# Fitting a nanobody to a leucine-rich site on a PIN domain

This site poses a mixed chemical problem: a largely helical surface rich in leucine is interspersed with acidic side chains. A binder has to cover the nonpolar parts without stripping water from polar groups that then find no partner. The target is a PIN domain-containing protein from the TACK group, and the binder is a 116-residue nanobody.

Target sequence: MSLILIDTNVFLELLLGRKRAEECERLLDLVSKGEIEAVVTHFSVHALEAILKDSEALILLLRNIQYSSGLYVYSTDLTEEEAIAIVSQKMGRDFDDSLQYYVAKKLGAECIVSFDKHFDGLDIPRVEPKHILERTRKR

Starting nanobody: QLQLVESGGGLVQAGGSLRLSCTASGSFYKMGWFRQGPGKEREFVAYIRVFAGGTYYADSVKGRFTISRDNAKNTLYLQMNSLKSEDTAVYYCAASGFFEADPVVWGKGTRVTVSS

Folding the sequences together gives this model.
């Protein structure tokens, strides 16, 4: 299984108990066990940290990220972020989306797993958790 | 290290009520109850999402059972009303983290017997 990049909203869907939480949970369960290899940006982790106001929930989240066998955290440095900002300006794209795309390209992710259709039309496909789950079953 | 300890099981007449408790030694995102009746497979009863809220019930117990949690005591409850003989089972507390679809920690169980 090739590497996937998981966008912030997949984690949020689960953490906030939204209507698609079950498919996000199943995907993240496979990642936590090492059956799927995935990257999350530290940018996404910081966004999750800003949203979770409960200290107990935050500690649990950070432990689950840290101990998930298939989940890797990628941190951009300032040189990378400057390059991302330049590309974001030229392409007229949101910096946050441009950062996720940059990391996906740099690490050779096969897709961006996200509910945000703003990732459609890039040279890396956007898929939703259910699409990954369907492919995993076909073995 | 991480533990779930159930209590509150016992013998009760049909139509009666019983309250189960489960005390956790750690933090979990999902906590819930499963049960295993004589000669049956373990089945889902109810769960709660600890931080996001939301309660979920098996169809067979909706309207009769209520799951709740006391955050200060880190204790999960199952209030069982209008008990039926088919509710006779060992009831297990179960829990998981954010990224676990299935329970990863189980209690030893507490027996509930509903007599006619």
């Amino acid at each position: 299984m090739s590497l996937i990049l998981i966008d912030t909203n997949v984690f949020l869907e689960l953490l906030l108990g939204r209507k698609r939480a079950e498919e996000c949970e199943r995907l993240l369960d496979l990642v936590s066990k090492g059956e799927i290899e995935a990257v999350v940006t530290h940018f996404s982790v910081h966004a999750l940290e800003a949203i979770l106001k409960d200290s107990e929930a935050l500690i649990l989240l950070l432990r689950n990220i840290q101990y998930s066998s298939g989940l890797y955290v990628y941190s951009t440095d300032l040189t990378e972020e400057e390059a991302i900002a330049i590309v974001s300006q030229k392409m007229g794209r949101d910096f946050d989306d441009s950062l996720q795309y940059y990391v996906a390209k740099k690490l050779g992710a096969e897709c961006i797993v996200s509910f945000d259709k703003h990732f459609d039309g890039l040279d890396i496909p956007r898929v939703e958790p259910k699409h990954i789950l369907e492919r995993t079953r076909k073995r | 290290q991480l533990q779930l300890v159930e209590s509150g099981g016992g013998l009760v007449q049909a139509g009666g009520s019983l309250r189960l408790s489960c005390t956790a030694s750690g933090s979990f995102y999902k906590m819930g109850w499963f049960r295993q009746g004589p000669g049956k497979e373990r089945e889902f009863v109810a769960y709660i999402r600890v931080f996001a809220g939301g309660t979920y019930y098996a169809d067979s117990v909706k309207g009769r059972f209520t799951i709740s949690r006391d955050n200060a005591k880190n204790t999960l409850y199952l209030q069982m009303n209008s008990l039926k003989s088919e509710d006779t089972a060992v009831y297990y507390c179960a829990a998981s983290g954010f990224f676990e679809a299935d329970p990863v920690v189980w209690g030893k169980g507490t027996r509930v017997t509903v007599s006619s």

All structures and shifts in binding described here are predictions, not measurements. Residues are numbered sequentially along each chain, not by an antibody scheme. Each trial is made on, and compared with, the best design so far, called the baseline.

## Trial 1: Ala52→Ser + Glu100→Ser

With Ala52→Ser + Glu100→Ser, the nanobody is less likely to bind, by the model. Its Ala52 rests against target Leu16, whereas the more polar serine only grazes Leu15, Leu16 and Gly17. Binder position 100 stays at the fringe of the interface. Poorer nonpolar contact is a plausible cost, but this trial does not separate the changes.

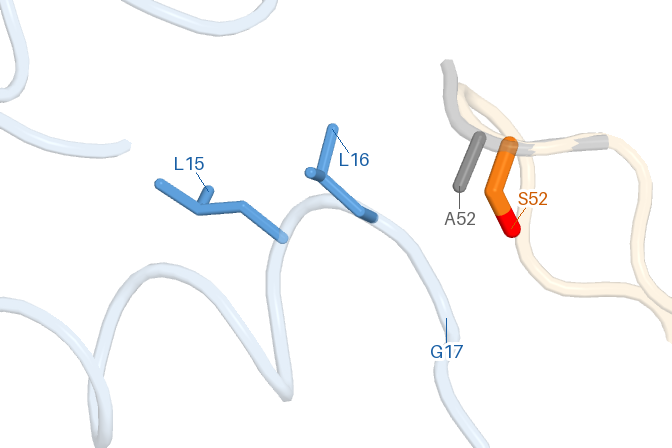
Ala52→Ser near target Leu15, Leu16 and Gly17, with the old side chain gray, the new one orange and target residues blue. Throughout, dashed lines are the polar contacts of just the one model drawn; the discussion ignores those that don't recur across predictions.

## Trial 2: Gly54→Asn

Gly54→Asn is predicted to stabilize the complex. The glycine has no steady partner, while asparagine lies against target Gly17 and hydrogen-bonds to its backbone. A loop glycine leaves its backbone accessible, which probably suits a short amide side chain. Asn54 joins the baseline.

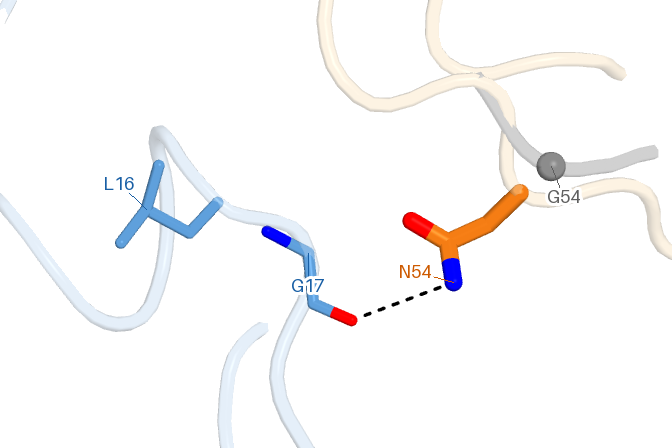
Gly54→Asn beside target Leu16 and Gly17.

## Trial 3: Arg49→Ile + Phe99→Val

Arg49→Ile + Phe99→Val makes binding far less likely, by the model. In the baseline, binder Arg49 forms a salt bridge with target Glu25, and binder Phe99 nestles among target Phe11, Leu28, Leu61, Asn64 and Ile65. The variant cannot be placed reliably on the target. Losing the charge, shrinking the hydrophobic side chain, or both could be responsible.

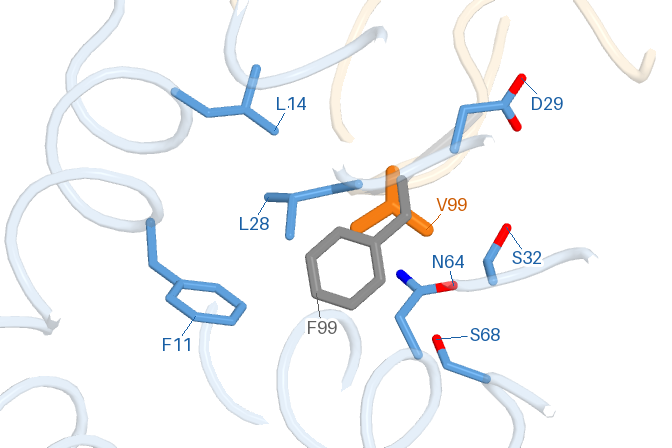
Phe99→Val with target residues including Phe11, Leu14, Leu28 and Asn64.

## Trial 4: Arg49→Asn + Phe99→Thr

Arg49→Asn + Phe99→Thr is predicted to destabilize the complex greatly, and again no dependable arrangement emerges. Neutral asparagine cannot form the salt bridge to target Glu25, and threonine is small and polar for the hydrophobic cluster. Their separate costs remain unknown.

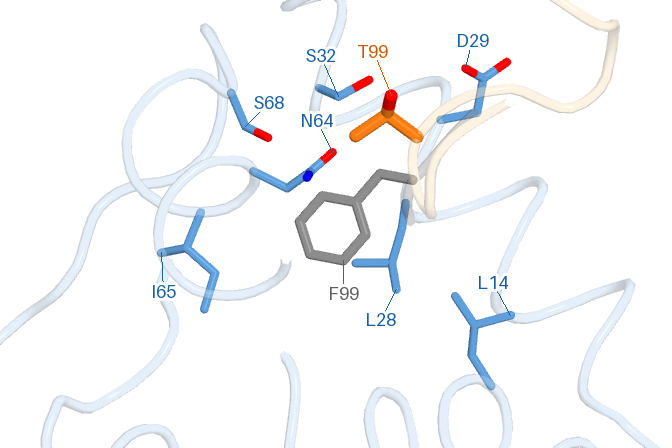
Phe99→Thr, laid onto the earlier design's pose, near target Leu14, Leu28, Asn64 and Ile65.

## Trial 5: Ser27→Asp

By the model, Ser27→Asp leaves the nanobody less likely to bind. The serine hydrogen-bonds to target Glu56. Aspartate keeps touching that residue but loses the bond and brings a negative charge close to it, so repulsion is a likely explanation.

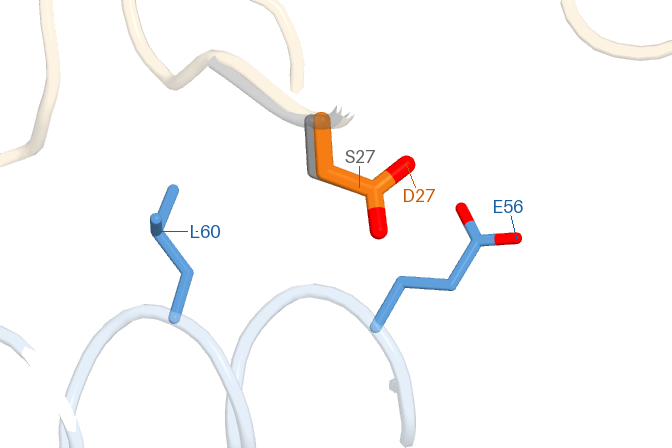
Ser27→Asp beside target Glu56 and Leu60.

## Trial 6: Phe98→Tyr + Glu100→Gln

With Phe98→Tyr + Glu100→Gln, the nanobody is more likely to bind, by the model. Tyrosine keeps the phenylalanine's contacts with target Leu15 and Leu61 and adds Leu60 and Asn64. Its hydroxyl hydrogen-bonds to the backbone of target Ala57, and its own backbone bonds to target Asn64. Binder Tyr29 also gains a hydrogen bond to the backbone of target Leu15.

The glutamine, like the glutamate, only brushes target Glu25 and Asp29, though removing a negative charge near them may help. Either change could contribute, and both are carried forward.

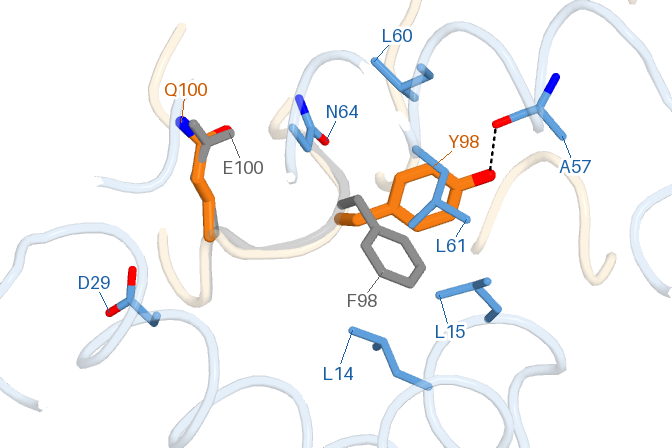
Phe98→Tyr + Glu100→Gln with target Leu15, Asp29, Ala57, Leu60, Leu61 and Asn64.

## Trial 7: Lys30→Arg + Tyr98→Phe

A large destabilization is predicted for Lys30→Arg + Tyr98→Phe. Arginine preserves the lysine's salt bridge with target Glu25. Phenylalanine stays on the target leucines but loses the hydrogen bonds to Ala57 and Asn64, and binder Tyr29 lets go of target Leu15. The contacts point toward the missing hydroxyl, although a cost from arginine cannot be excluded.

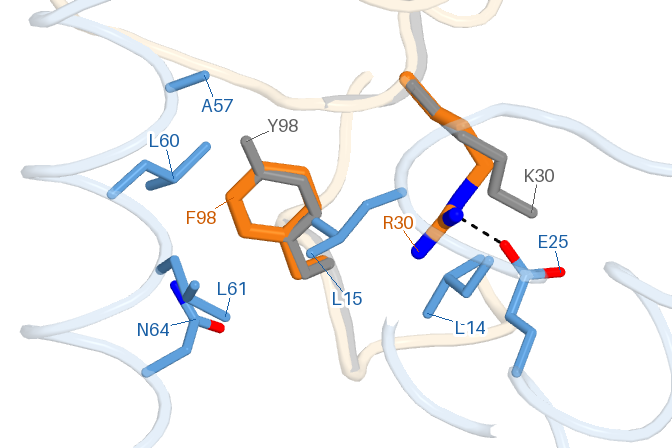
Lys30→Arg + Tyr98→Phe with target Leu15, Glu25, Ala57, Leu60, Leu61 and Asn64.

## Trial 8: Ala52→Ser + Tyr98→Phe

The model makes the Ala52→Ser + Tyr98→Phe variant far less likely to bind. The ring at binder position 98 keeps its packing partners but not its hydrogen bonds. Serine only skims target Leu16, and binder Tyr29 again parts from target Leu15. Each change gives up an interaction, so both may contribute.

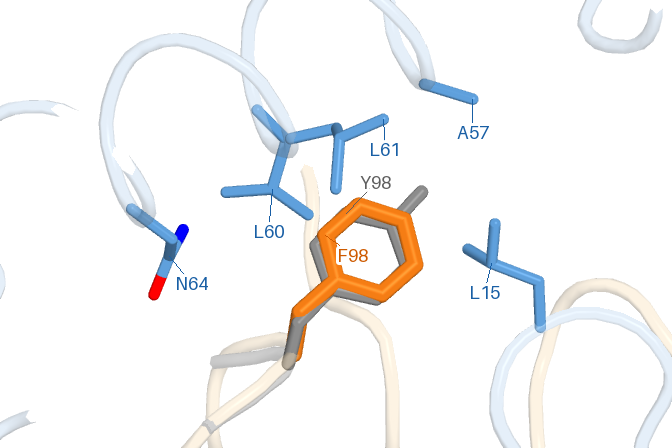
Tyr98→Phe among target Leu15, Ala57, Leu60, Leu61 and Asn64.

## Trial 9: Ser27→Trp

Ser27→Trp leaves predicted binding about the same, and the baseline keeps serine. Tryptophan lies against target Glu56 without the serine's hydrogen bond. Its broad ring may compensate, or the bond may be worth little. This suggests that aspartate's problem at this position is mainly its charge.

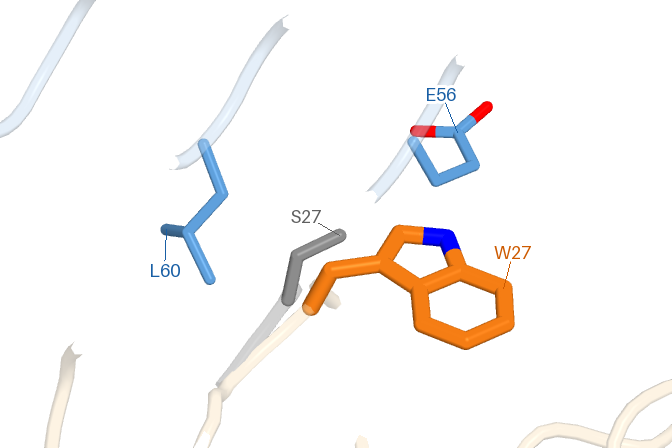
Ser27→Trp beside target Glu56 and Leu60.

## Trial 10: Gly97→Asn

Gly97→Asn is predicted to destabilize the complex. Glycine hardly reaches target Asn64, whereas asparagine settles against target Leu60, as does binder Phe51. However, binder Tyr29 loses its hold on target Leu15, and binder Lys30 loses its packing against target Glu25. A side chain here may shift the neighboring loops, trading useful contacts for poorer ones.

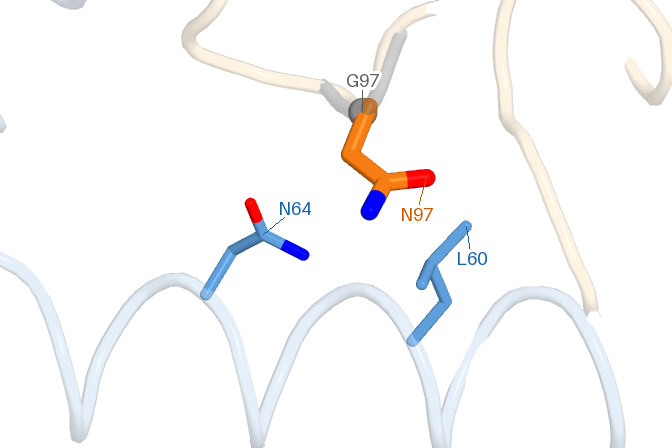
Gly97→Asn near target Leu60 and Asn64.

## Trial 11: Phe28→Trp + Phe51→Glu

After Phe28→Trp + Phe51→Glu, binding is far less likely, by the model. Either ring at binder position 28 only grazes target Leu60. Binder Phe51 lies across target Asp54, Glu56 and Ala57, while glutamate keeps only the Ala57 packing and puts its charge near Asp54. Binder Tyr29 also loses its bond to target Leu15. Repulsion and reduced coverage plausibly add up.

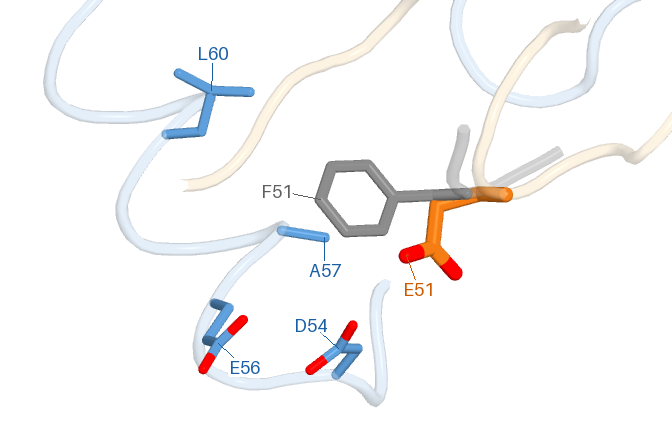
Phe51→Glu near target Asp54, Glu56, Ala57 and Leu60.

## Trial 12: Tyr29→Arg

Tyr29→Arg is predicted to destabilize the complex severely. The tyrosine sits against target Leu14 and Leu15 and hydrogen-bonds to their backbones; with arginine, the model finds no trustworthy placement. A flexible, charged side chain probably cannot replace a ring that covers leucines while positioning a hydroxyl, even on an acidic target.

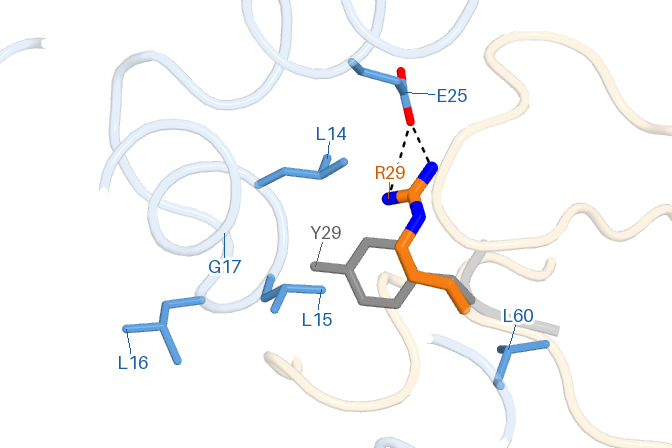
Tyr29→Arg with target residues including Leu14, Leu15 and Glu25.

## Trial 13: Phe28→Trp

With Phe28→Trp alone, the nanobody is about as likely to bind as the baseline, by the model, and the change is not kept. Both rings make only glancing contact with target Leu60. This points to Phe51→Glu as the main cause of the loss in trial 11.

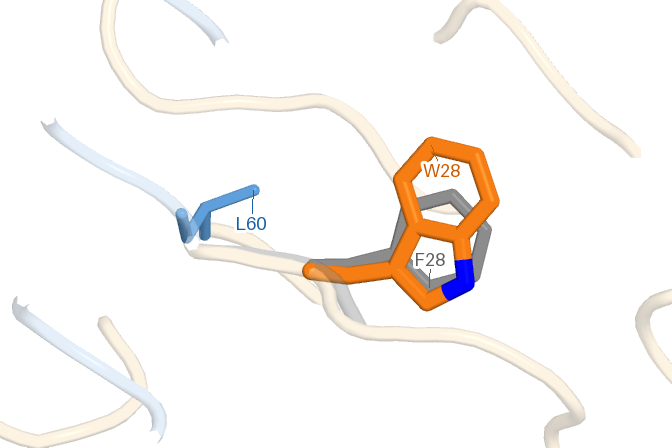
Phe28→Trp near target Leu60.

## Trial 14: Phe51→Tyr

Phe51→Tyr leaves the predicted stability essentially unchanged. Tyrosine covers target Asp54, Glu56 and Ala57 just as phenylalanine does, and its hydroxyl gains no hydrogen bond to the target. The shared ring appears to do the work, and phenylalanine stays.

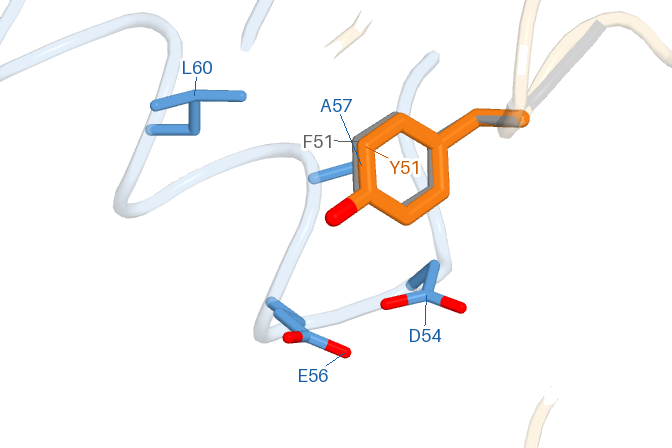
Phe51→Tyr with target Asp54, Glu56, Ala57 and Leu60.

## Trial 15: Phe51→Leu + Tyr98→Ala

The model predicts that Phe51→Leu + Tyr98→Ala destabilizes the complex. Leucine leaves target Asp54, Glu56 and Ala57 for Leu15, and alanine retains only contact with target Asn64. Binder Tyr29 abandons its bonds to target Leu14 and Leu15 for the backbone of Ala57. It may partly fill the space vacated by binder Tyr98, cushioning the loss of two rings.

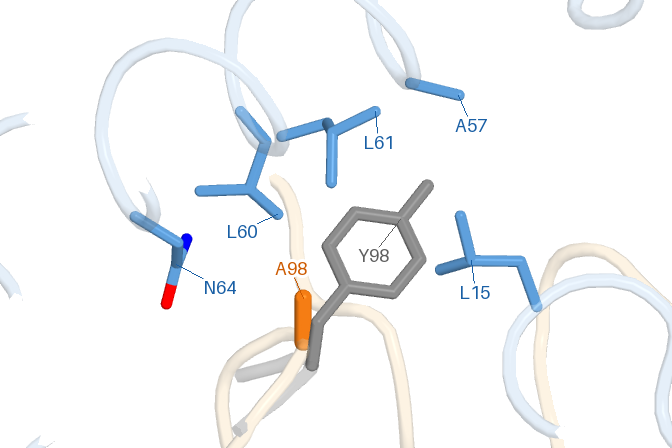
Tyr98→Ala among target Leu15, Ala57, Leu60, Leu61 and Asn64.

## Trial 16: Phe51→Met + Gln100→Arg

Phe51→Met + Gln100→Arg makes the nanobody much less likely to bind, by the model. Methionine touches target Leu52 instead of the ring's usual partners. Arginine forms no salt bridge, merely skirting target Glu25, Asp29 and the like-charged Lys33, among others. Binder Ala101 gains a backbone hydrogen bond to target Asp29, but binder Tyr29 loses its bond to target Leu15, and binder Ala52 leaves target Leu16. Either change could drive this rearrangement.

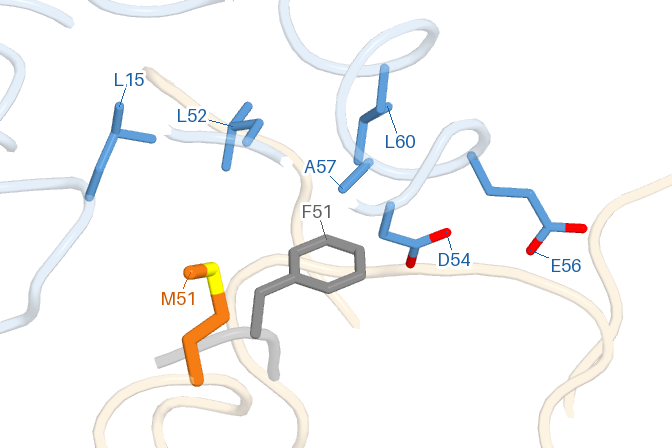
Phe51→Met with target residues including Leu52, Asp54, Glu56 and Ala57.

## Trial 17: Tyr56→Asp + Tyr98→Asp

Tyr56→Asp + Tyr98→Asp is predicted to be strongly destabilizing. In the baseline, binder Tyr56 scarcely meets target Gly17, whereas binder Tyr98 is extensively engaged. The variant has no reliable bound structure to inspect. Losing the central ring and adding negative charge near an acidic surface are both plausible causes.

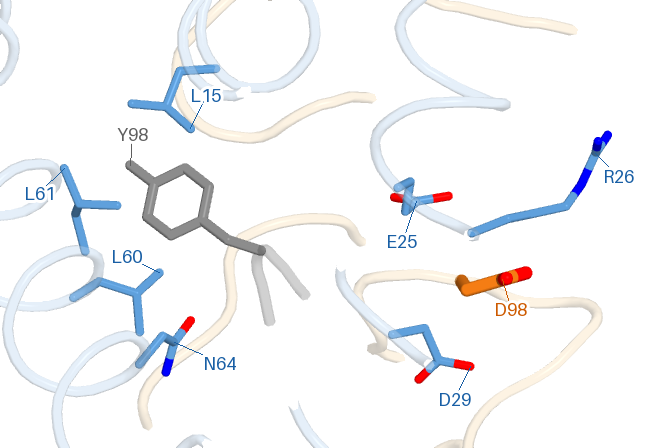
Tyr98→Asp, laid onto the earlier design's pose, with target residues including Leu15, Leu60, Leu61 and Asn64.

## Trial 18: Ala52→Ser

On its own, Ala52→Ser makes binding far less likely, by the model. Here serine still rests on target Leu16, so the local contact does not explain the size of the effect. Elsewhere, binder Tyr29 loses its bond to target Leu15, and binder Phe51 exchanges target Asp54 for Leu60. A hydroxyl beside leucine may unsettle the fit, consistent with trials 1 and 8. Trial 8 therefore says little about Tyr98→Phe itself.

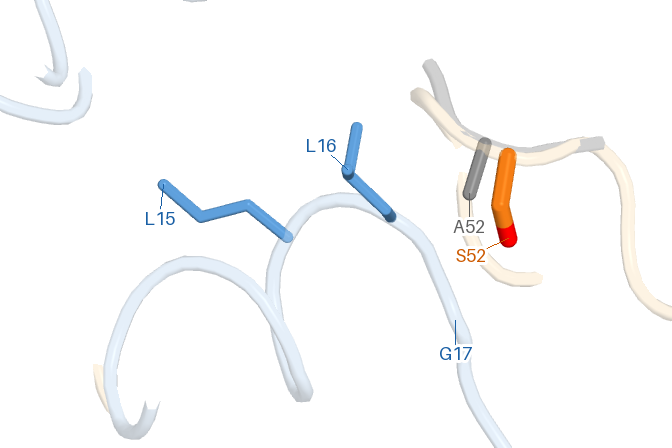
Ala52→Ser beside target Leu15, Leu16 and Gly17.

## The resulting design: Gly54→Asn + Phe98→Tyr + Glu100→Gln

The best design is the baseline established in trial 6. By the model, it is far more likely to bind than the starting nanobody, and its interface is predicted with confidence.

Final sequence: QLQLVESGGGLVQAGGSLRLSCTASGSFYKMGWFRQGPGKEREFVAYIRVFAGNTYYADSVKGRFTISRDNAKNTLYLQMNSLKSEDTAVYYCAASGYFQADPVVWGKGTRVTVSS

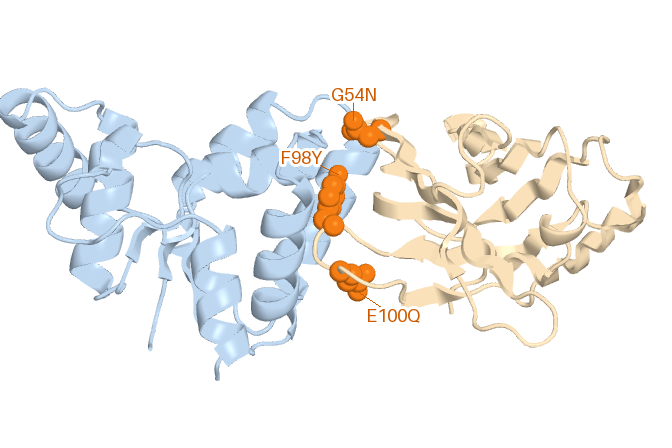
The whole final complex, with the target pale blue, the binder pale orange and side chains that differ from the start as orange spheres.

## What this target wants from a binder

The predictions favor an aromatic core. Binder Phe99 occupies the hydrophobic cluster around target Phe11, Leu28 and Ile65, while binder Tyr29 and Tyr98 cover leucines and hydrogen-bond to the target backbone. The bond from Tyr29 to target Leu15 disappears in many poorer variants. Evidence for binder positions 98 and 99 comes only from paired changes.

Around that core, the favored binder has phenylalanine or tyrosine at 51, a small nonpolar alanine at 52, and asparagine at 54 to reach the backbone of target Gly17. It keeps Lys30 and Arg49 paired with target Glu25 and carries a neutral glutamine at 100, although none of these three is tested alone. Binder positions 27 and 28 accept tryptophan without gain.

The predictions argue against acidic side chains facing target Asp54 or Glu56, and against shrinking the central rings. They also disfavor arginine at binder position 29, serine at 52 and asparagine in place of Gly97.